# Reading a binding site: an antibody Fv on an Hsp90 ATPase homologue-like domain

## The site and the first template

A methionine sits exposed on a loop of this target, a large, greasy, flexible side chain with acidic residues close by. The protein is an Activator of Hsp90 ATPase homologue 1/2-like C-terminal domain-containing protein from Actinomycetes. Its binder is an antibody Fv, made of a VH and a VL domain. Both the structures and the outcomes below are computed, not measured: the effect of each mutation is read from how convincing a structure-prediction model finds the interface.

Target sequence: MAGQLRVHEDGRFAVRFERRLTHPAAKVWRALTETGLLREWFVDILDYDRSRLDFTPGAALRFAAEGMPDGEGTVVRCDPPRLLEYTWDGETLRWELHPDGAGCLLVFTNIVGDEDTAVAVKAGWAAGLDRLEDVLAADR

Starting binder, the first template: VH: EVQLVESGGGLVQPGGSLRLSCAASEFTLSNYYMSWVRQAPGKGLEWVSVIANFIPRQYADSVKGRFTISRDSSKNTLYLQMNSLRAEDTAVYYCARLPPSENFDYWGQGTLVTVSS VL: DIQMTQPPSPLFASVGDRVTITCRASQSVRNPLAWYQQKPGKAPKLLIYKASNLYSGVPSRFSGSGSETEFTLTISSLQPDDFATYYCQQVSDSSITFGQGTKVEIK

Computed backbone of the complex, before any changes:
Amino acid sequence: MAGQLRVHEDGRFAVRFERRLTHPAAKVWRALTETGLLREWFVDILDYDRSRLDFTPGAALRFAAEGMPDGEGTVVRCDPPRLLEYTWDGETLRWELHPDGAGCLLVFTNIVGDEDTAVAVKAGWAAGLDRLEDVLAADR
Amino acid sequence: EVQLVESGGGLVQPGGSLRLSCAASEFTLSNYYMSWVRQAPGKGLEWVSVIANFIPRQYADSVKGRFTISRDSSKNTLYLQMNSLRAEDTAVYYCARLPPSENFDYWGQGTLVTVSS
Amino acid sequence: DIQMTQPPSPLFASVGDRVTITCRASQSVRNPLAWYQQKPGKAPKLLIYKASNLYSGVPSRFSGSGSETEFTLTISSLQPDDFATYYCQQVSDSSITFGQGTKVEIK
Repeated sequence: MAGQLRVHEDGRFAVRFERRLTHPAAKVWRALTETGLLREWFVDILDYDRSRLDFTPGAALRFAAEGMPDGEGTVVRCDPPRLLEYTWDGETLRWELHPDGAGCLLVFTNIVGDEDTAVAVKAGWAAGLDRLEDVLAADR
Repeated sequence: EVQLVESGGGLVQPGGSLRLSCAASEFTLSNYYMSWVRQAPGKGLEWVSVIANFIPRQYADSVKGRFTISRDSSKNTLYLQMNSLRAEDTAVYYCARLPPSENFDYWGQGTLVTVSS
Repeated sequence: DIQMTQPPSPLFASVGDRVTITCRASQSVRNPLAWYQQKPGKAPKLLIYKASNLYSGVPSRFSGSGSETEFTLTISSLQPDDFATYYCQQVSDSSITFGQGTKVEIK
């Protein structure tokens, strides 16, 4: 459950999480891609009304937060319900869902620019993934 | 009392590097956005960079690619690595705290960086 | 980028005067506009956030107003401690920017 830190081959740092979920991949996919669900668990400082989180392949993303310049990104891959990869400025987020019986294995990788950032996001994403599981448990 | 104490300023030649530190006390640095703001002698305030937990770091265009903001949660300290320094980087560098959805509420007293031959 | 323009410095005033400092944005801004006070050799201090909210511990003679492209900081009755330089600051889509500053000097 705790994130695993490693040096990525391009010199950035990857933090990788695995969670065995009791929910089917299609249900988890909606929680990863629908703004209405993302606002319940994802990055809580984002302004989801001003952000543009449309995960169409090649689409431009906007990550807005009050008091901050907007973040920008691009959808690199979107293969529903199995793989979502996008950029957020100099960072990368990669979400994988592997069917596992009636549930799925979630693999999340966040690639960041330095080791100090990687250490900082490790606890934050652990908490974020806990919130995701709560959202999935509350949703049918 | 909340305090921010900058250090690491000094005289450096153009093209050189310098690392600034900002030690935080009486609050957990990683719970806030943290920023560097600079002020050239006799000039106004210029934002340099900001770091937060869950959103990527941001930089002013004038420093992008040369400066790196970072932090060490175990030391409650913010850093600014400055590479390829230029004369126009000469300034007092302030460390400032930015609560989410607010503006810079606490500032350090600054550390002077002079880039000169 | 959005440019923030303040009136030319200095602005001369006497103790007891009502002082108004303006800040004009080159494009409409969202409200988290702030005002800061800075004295020589000192770090800036936050006065007003979100255009009109008084920061904790700031004297009530300070107030802020405005929206979109025009913002003002008002000192209802200038005190000796208020001779300083005042900066506005905003966040645009691409950057954080400050006005060039307005210095309030004794008349």

Residues are numbered sequentially along each chain, not by an antibody scheme. The methionine is Met68 of the target. Around it lie target Ile45 and Trp88, which are also hydrophobic, then Pro69 and the acidic Asp70, Asp89 and Glu91. A helix carrying Ala120, Val121 and Trp125 borders the site. In the template, VH covers most of this surface, chiefly through CDR-H2, while CDR-L3 of VL reaches the Met68 loop from the other side.

## Around Pro69: CDR-H2, CDR-L3 and CDR-H3

The first mutant is Q58L in VH + I96L in VL. In the template, VH Gln58, in CDR-H2, hydrogen-bonds to target Asp89, and VL Ile96, in CDR-L3, packs against target Pro69. If I had to sum up Q58L + I96L in a word, it'd be worse, by a large predicted margin. The model no longer finds a placement it trusts, so no new contacts can be read. Leucine cannot hydrogen-bond to Asp89 through its side chain, which may be part of the problem, but the two mutations are not separated.

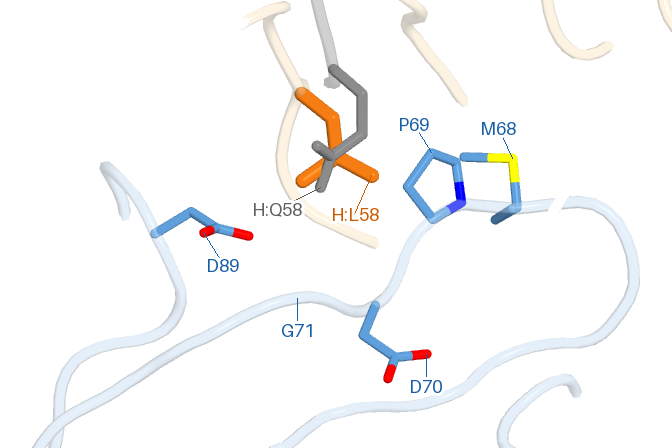
VH Q58L beside target Met68, Pro69, Asp70, Gly71 and Asp89, with the old side chain gray, the new one orange and the target's residues blue. Throughout, dashed lines are the polar contacts of just the one model drawn; the text counts only contacts that most of the models share.

Next comes S101T in VH + S94N in VL. VH Ser101, in CDR-H3, only grazes target Glu66, and VL Ser94, in CDR-L3, only grazes Pro69. In this mutant, the predicted bond with the target is about as strong as in the template, which stays unchanged. VH Thr101 loses its slight contact, while VL Asn94 brushes both Pro69 and Asp70. All of these residues are polar and sit at the margin, so small changes there probably matter little.

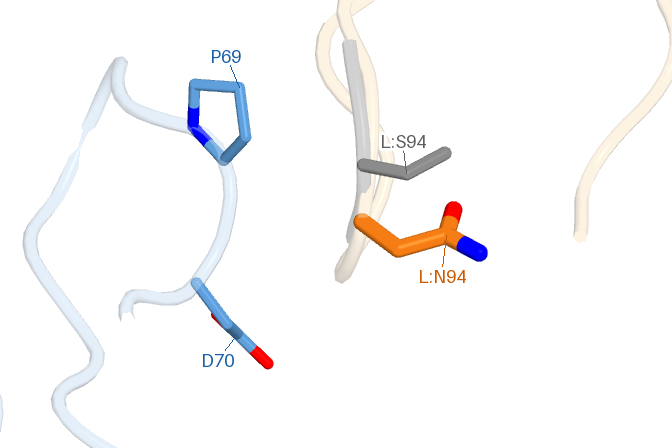
VL S94N beside target Pro69 and Asp70.

S95D in VL changes the neighboring CDR-L3 residue, where Ser95 lightly touches target Pro69. Scored S95D. Predicted verdict: neutral, or close to it, and the template stays. Asp95 touches Pro69 just as lightly. The new negative charge finds no positive partner on the target, which may be why it brings no benefit.

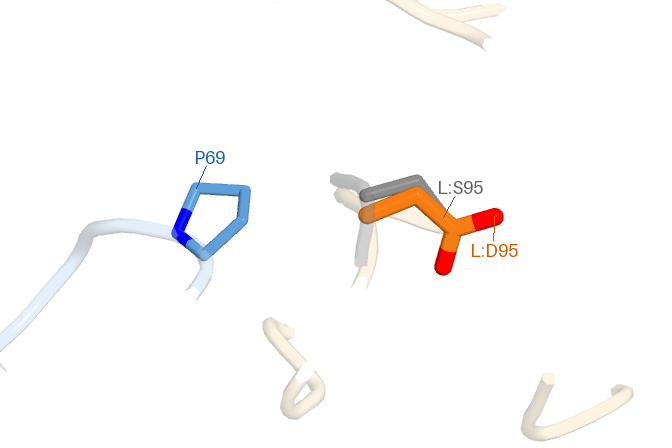
VL S95D beside target Pro69.

## The CDR-H2 tip and the light-chain edge

The next mutant is I55T in VH + D93I in VL. VH Ile55, in CDR-H2, packs on target Ile45, Met68 and Trp88. VL Asp93, in CDR-L3, shares a backbone-to-backbone hydrogen bond with target Asp70, although their like charges sit close together. It is through I55T + D93I that the binder is modified, and its predicted affinity for the target falls steeply. The template is kept. No reliable pose remains from which to read contacts. Threonine is smaller and more polar than isoleucine, so it may cover the hydrophobic patch poorly, but D93I could also contribute.

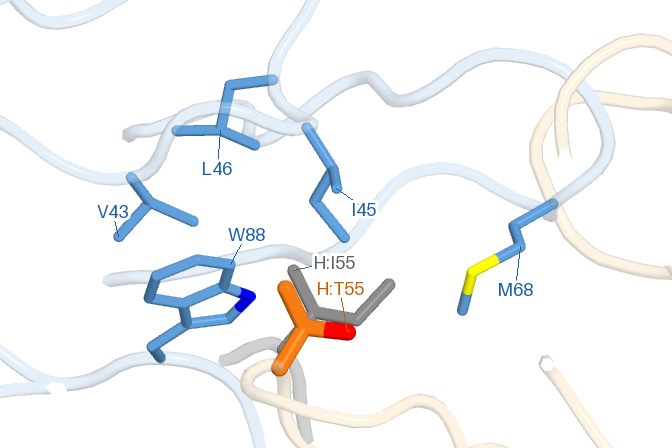
VH I55T beside target Val43, Ile45, Leu46, Met68 and Trp88.

P56G in VH + S94D in VL follows. VH Pro56, beside Ile55 in CDR-H2, packs on target Trp88, Asp89 and Glu91; VL Ser94 grazes Pro69. Modelled in complex with the target, the mutant is seemingly a much weaker binder, and the template stands. Again the model commits to no arrangement. Glycine has no side chain with which to cover Trp88, a plausible cause, though S94D cannot be cleared.

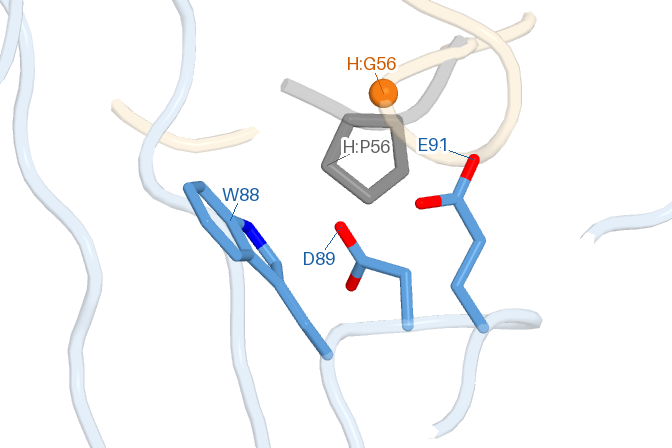
VH P56G laid onto the earlier design's pose, beside target Trp88, Asp89 and Glu91.

Now CDR-L1, with R30K + P32W in VL. Arg30 packs on target Arg50 despite their matching positive charges, and Pro32 has no steady contact with the target. In a word, R30K + P32W is worse, with a large predicted drop, so the template remains. The predicted complex is too uncertain to yield contacts. Lysine keeps the like charge, so the bulk of tryptophan may be the greater disturbance, but the pair is untested apart.

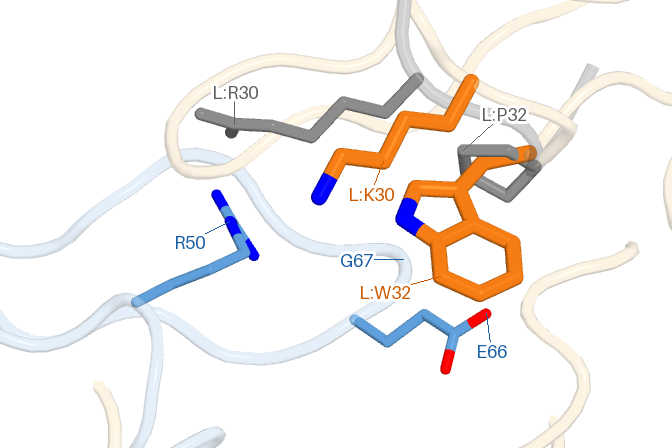
VL R30K and P32W laid onto the earlier design's pose, beside target Arg50, Glu66 and Gly67.

I55A in VH returns to Ile55 and its contacts with Ile45, Met68 and Trp88, this time as a single mutation. In the I55A mutant, the predicted bond with the target is weaker than in the template, which is retained. Ala55 still packs on Met68 but loses Ile45 and Trp88. The likely reason is size: alanine offers too little hydrophobic surface to span all three.

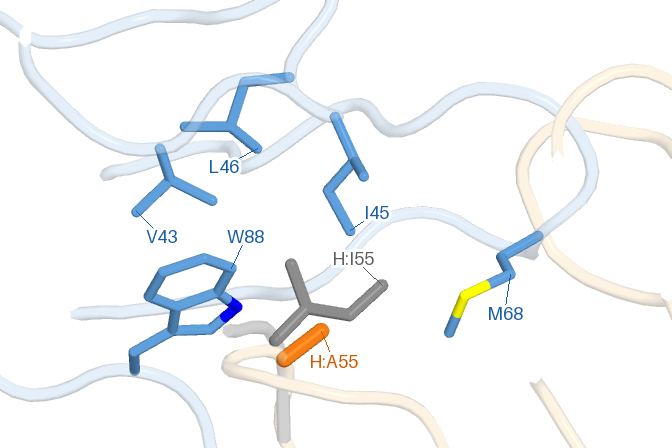
VH I55A beside target Val43, Ile45, Leu46, Met68 and Trp88.

N31D + P56R, both in VH, changes CDR-H1 and CDR-H2. Asn31 has no steady target contact, while Pro56 packs on Trp88, Asp89 and Glu91. Scored N31D + P56R. Predicted verdict: gain. Both mutations enter the template.

The pose shifts. Arg56 now packs on target Ile45, Leu46, Met68 and Trp88, and its side chain hydrogen-bonds to the backbone of Phe63 and Pro69. Elsewhere in VH, Arg19 forms a salt bridge with target Asp116, and Tyr33 hydrogen-bonds to the backbone of Glu66 and packs on Gly67. In exchange, Phe54 loses Val43, and Ile55 loses Ile45 and Met68. Arginine's length probably helps it reach so many residues. Asp31 touches nothing steadily, yet its share of the gain is unknown.

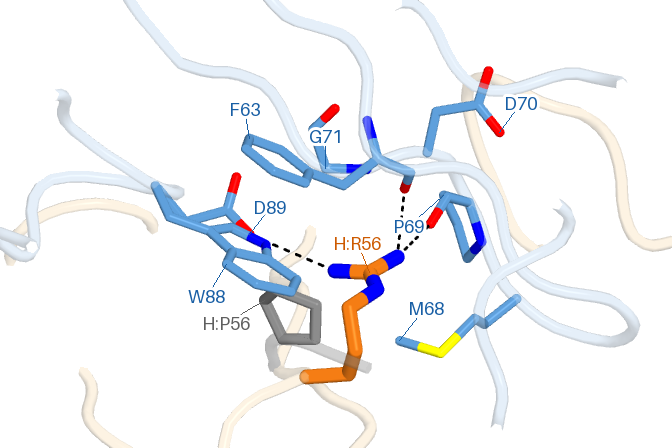
VH P56R in the new pose with the old binder laid over it, beside target Phe63, Met68, Pro69, Asp70, Gly71, Trp88 and Asp89.

## CDR-H3 beside Glu66

P100N in VH alters CDR-H3, where Pro100 barely meets target Glu66. It is through P100N that the binder is modified, and its predicted affinity for the target falls sharply. The template is unchanged. Asn100 has no steady contact, but losing so slight a touch does not explain so large a drop. Proline is unusually rigid, so the loop's shape may suffer without it.

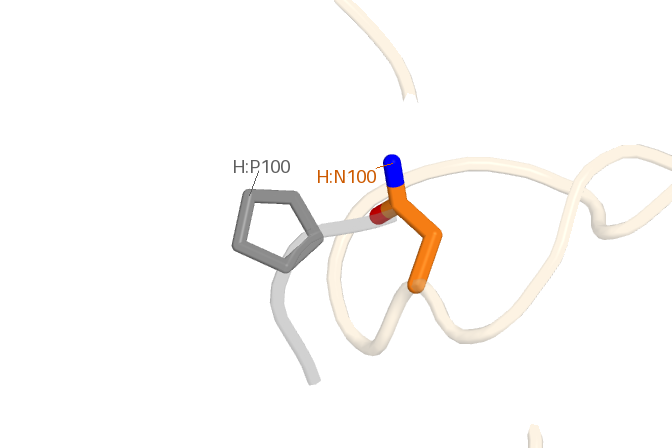
VH P100N in the new pose with the old binder laid over it; no target residue lies close enough to be drawn.

## CDR-H2 over Met68 and Trp88

A52G in VH trims a small CDR-H2 residue, Ala52, that packs on target Met68. Seen in its modelled complex, the A52G mutant is seemingly a far weaker binder, and the template holds. No dependable pose survives. Glycine removes the methyl group that meets Met68 and frees the backbone, which may unsettle the loop.

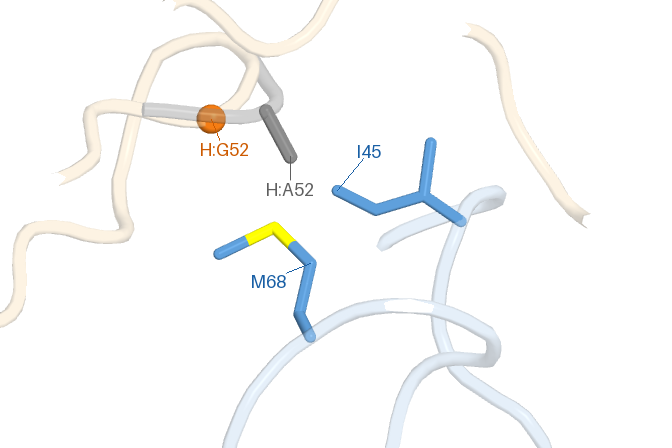
VH A52G beside target Ile45 and Met68.

R56K in VH swaps one positive residue for another. Arg56 packs on Ile45, Leu46, Met68 and Trp88 and bonds to the backbone of Phe63 and Pro69. If I had to sum up R56K in a word, it'd be better, as predicted, and Lys56 joins the template. Lysine keeps Ile45, Met68, Trp88 and the hydrogen bond to the Pro69 backbone, but gives up Leu46 and Phe63. Nearby, VH Gln58 packs on Met68 and hydrogen-bonds to Asp89, while losing its bond to the Asp70 backbone. The less bulky lysine may leave Gln58 better placed.

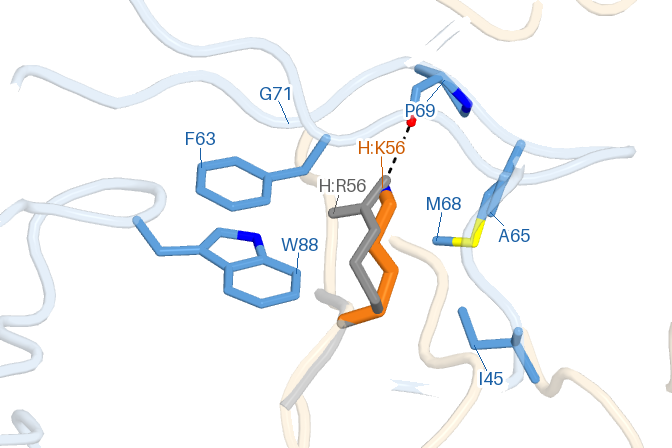
VH R56K beside target Ile45, Phe63, Ala65, Met68, Pro69, Gly71 and Trp88.

Q58N in VH shortens that same Gln58, which now packs on Met68 and Pro69 and hydrogen-bonds to Asp89. In the Q58N mutant, the predicted bond with the target is weaker than in the template, which carries on with glutamine. Asn58 keeps Pro69 and hydrogen-bonds to the backbone of Pro69 and Asp70, but Met68 and Asp89 are lost, as is Tyr33's packing on Gly67. Asparagine has the same chemistry on a shorter side chain, so reach is the likely shortfall.

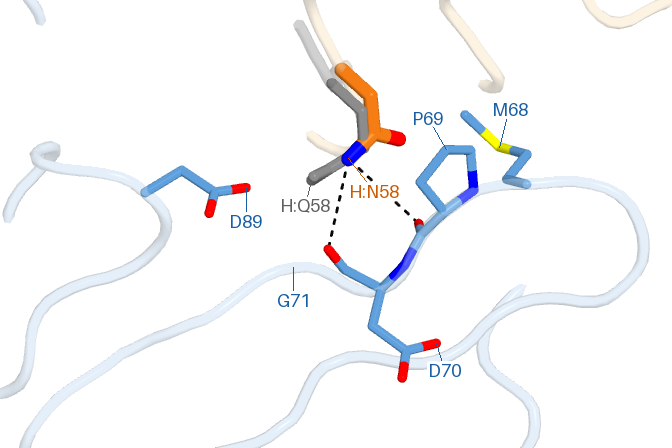
VH Q58N beside target Met68, Pro69, Asp70, Gly71 and Asp89.

K56V + N103G, both in VH, revisits position 56 and adds a change in CDR-H3. Lys56 packs on Ile45, Met68 and Trp88 and bonds to the Pro69 backbone; Asn103 has no steady contact. Scored K56V + N103G. Predicted verdict: gain. Both mutations are carried forward.

Val56 loses the hydrogen bond but keeps all three packing partners. Gly103 still touches nothing steadily, while Pro100 now packs on Glu66. An uncharged, greasy side chain may simply suit this hydrophobic patch better, though N103G could share the credit.

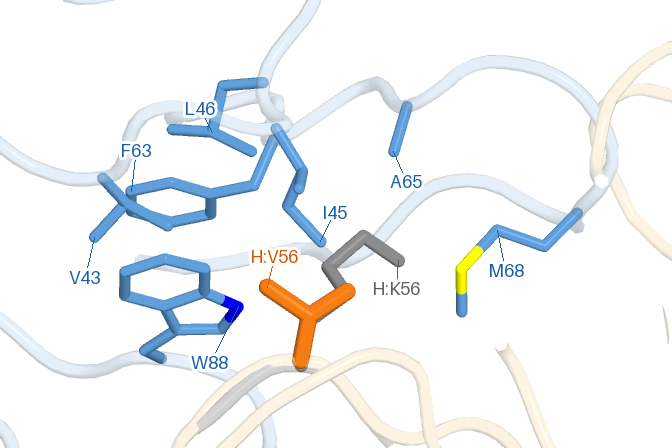
VH K56V beside target Val43, Ile45, Leu46, Phe63, Ala65, Met68 and Trp88.

## Tyr33, Phe54 and the helix

Y33A + F54V, both in VH, shrinks two aromatic residues. Tyr33, in CDR-H1, hydrogen-bonds to the backbone of Glu66 and packs on Met68. Phe54, in CDR-H2, packs on the helix at Ala120, Val121, Gly124 and Trp125. It is through Y33A + F54V that the binder is modified, and its predicted affinity for the target falls by a wide margin. The template keeps both aromatics.

Ala33 only brushes Met68, and Val54 keeps Ala120 and Val121 alone. Ile55 loses Leu93, Gln58 loses Met68 and Pro100 loses Glu66. VH Ser101's new hydrogen bond to Glu66 and VL Val91's packing on Pro69 do not make up for this. Lost aromatic surface is a likely cause, but this pair alone cannot say which residue matters more.

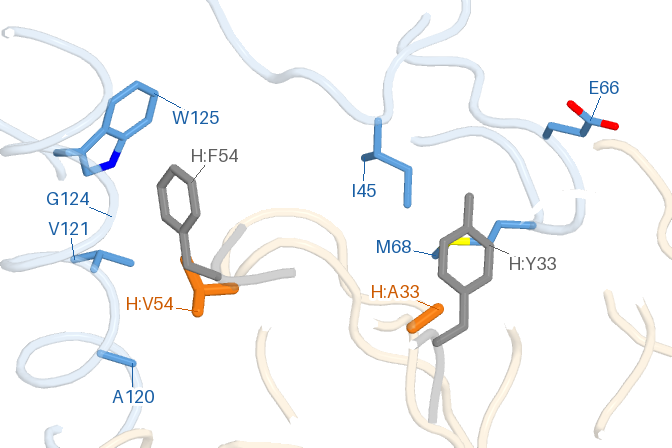
VH Y33A and F54V beside target Ile45, Glu66, Met68, Ala120, Val121, Gly124 and Trp125.

N53D + F54V, both in VH, pairs the same Phe54 mutation with a different partner. Asn53, in CDR-H2, packs on Ile45; Phe54 makes the helix contacts just described. Modelled with the target, the N53D + F54V mutant is seemingly little different as a binder, and the template stays. Asp53 still packs on Ile45 but sits near the like-charged Asp44. Val54 packs on Thr117, Ala120 and Val121, while Ile55 loses Val43 and Leu93. Valine is still hydrophobic, which may be enough for the helix here.

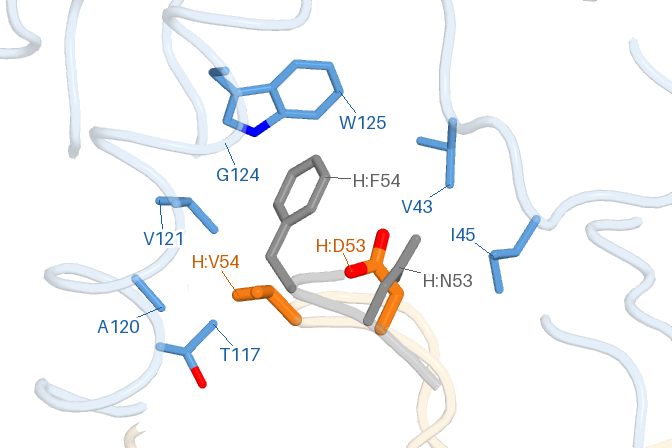
VH N53D and F54V beside target Val43, Ile45, Thr117, Ala120, Val121, Gly124 and Trp125.

## The final design

The best design overall is the template that carries N31D, P56V and N103G in VH, with VL unchanged from the start. Its predicted binding is far better than the starting design's, and the model is confident of the interface.

Final binder: VH: EVQLVESGGGLVQPGGSLRLSCAASEFTLSDYYMSWVRQAPGKGLEWVSVIANFIVRQYADSVKGRFTISRDSSKNTLYLQMNSLRAEDTAVYYCARLPPSEGFDYWGQGTLVTVSS VL: DIQMTQPPSPLFASVGDRVTITCRASQSVRNPLAWYQQKPGKAPKLLIYKASNLYSGVPSRFSGSGSETEFTLTISSLQPDDFATYYCQQVSDSSITFGQGTKVEIK

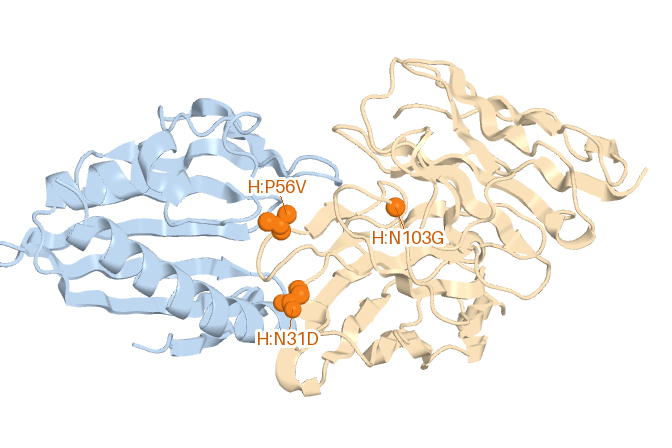
The whole final complex, with the target pale blue, the binder pale orange and the side chains that differ from the start shown as orange spheres.

## What this target wants from a binder

The predictions favor a hydrophobic CDR-H2 over Ile45, Met68 and Trp88 of the target. At VH 55, isoleucine is preferred to the smaller alanine, and threonine fares badly in a pair. At VH 56, lysine improves on arginine, and valine does better still alongside N103G; glycine looks unwise, though it was tried only with S94D. Ala52 is worth keeping, since glycine there costs a great deal.

Polar reach matters beside this patch. VH Gln58 suits Asp89 and the Met68 loop better than the shorter asparagine, and leucine fails in company with I96L. VH Tyr33 is best kept: F54V is tolerated beside N53D but not beside Y33A, which points to the tyrosine, unless N53D masks a cost. VH Pro100 also deserves protection, even though its contacts do not explain why.

In VL, positions 94 and 95 tolerate some polar changes but offer little gain. Asp93, which forms a salt bridge with target Arg50 in the final model, and Pro32 are safer left alone, although the evidence against changing them comes only from pairs.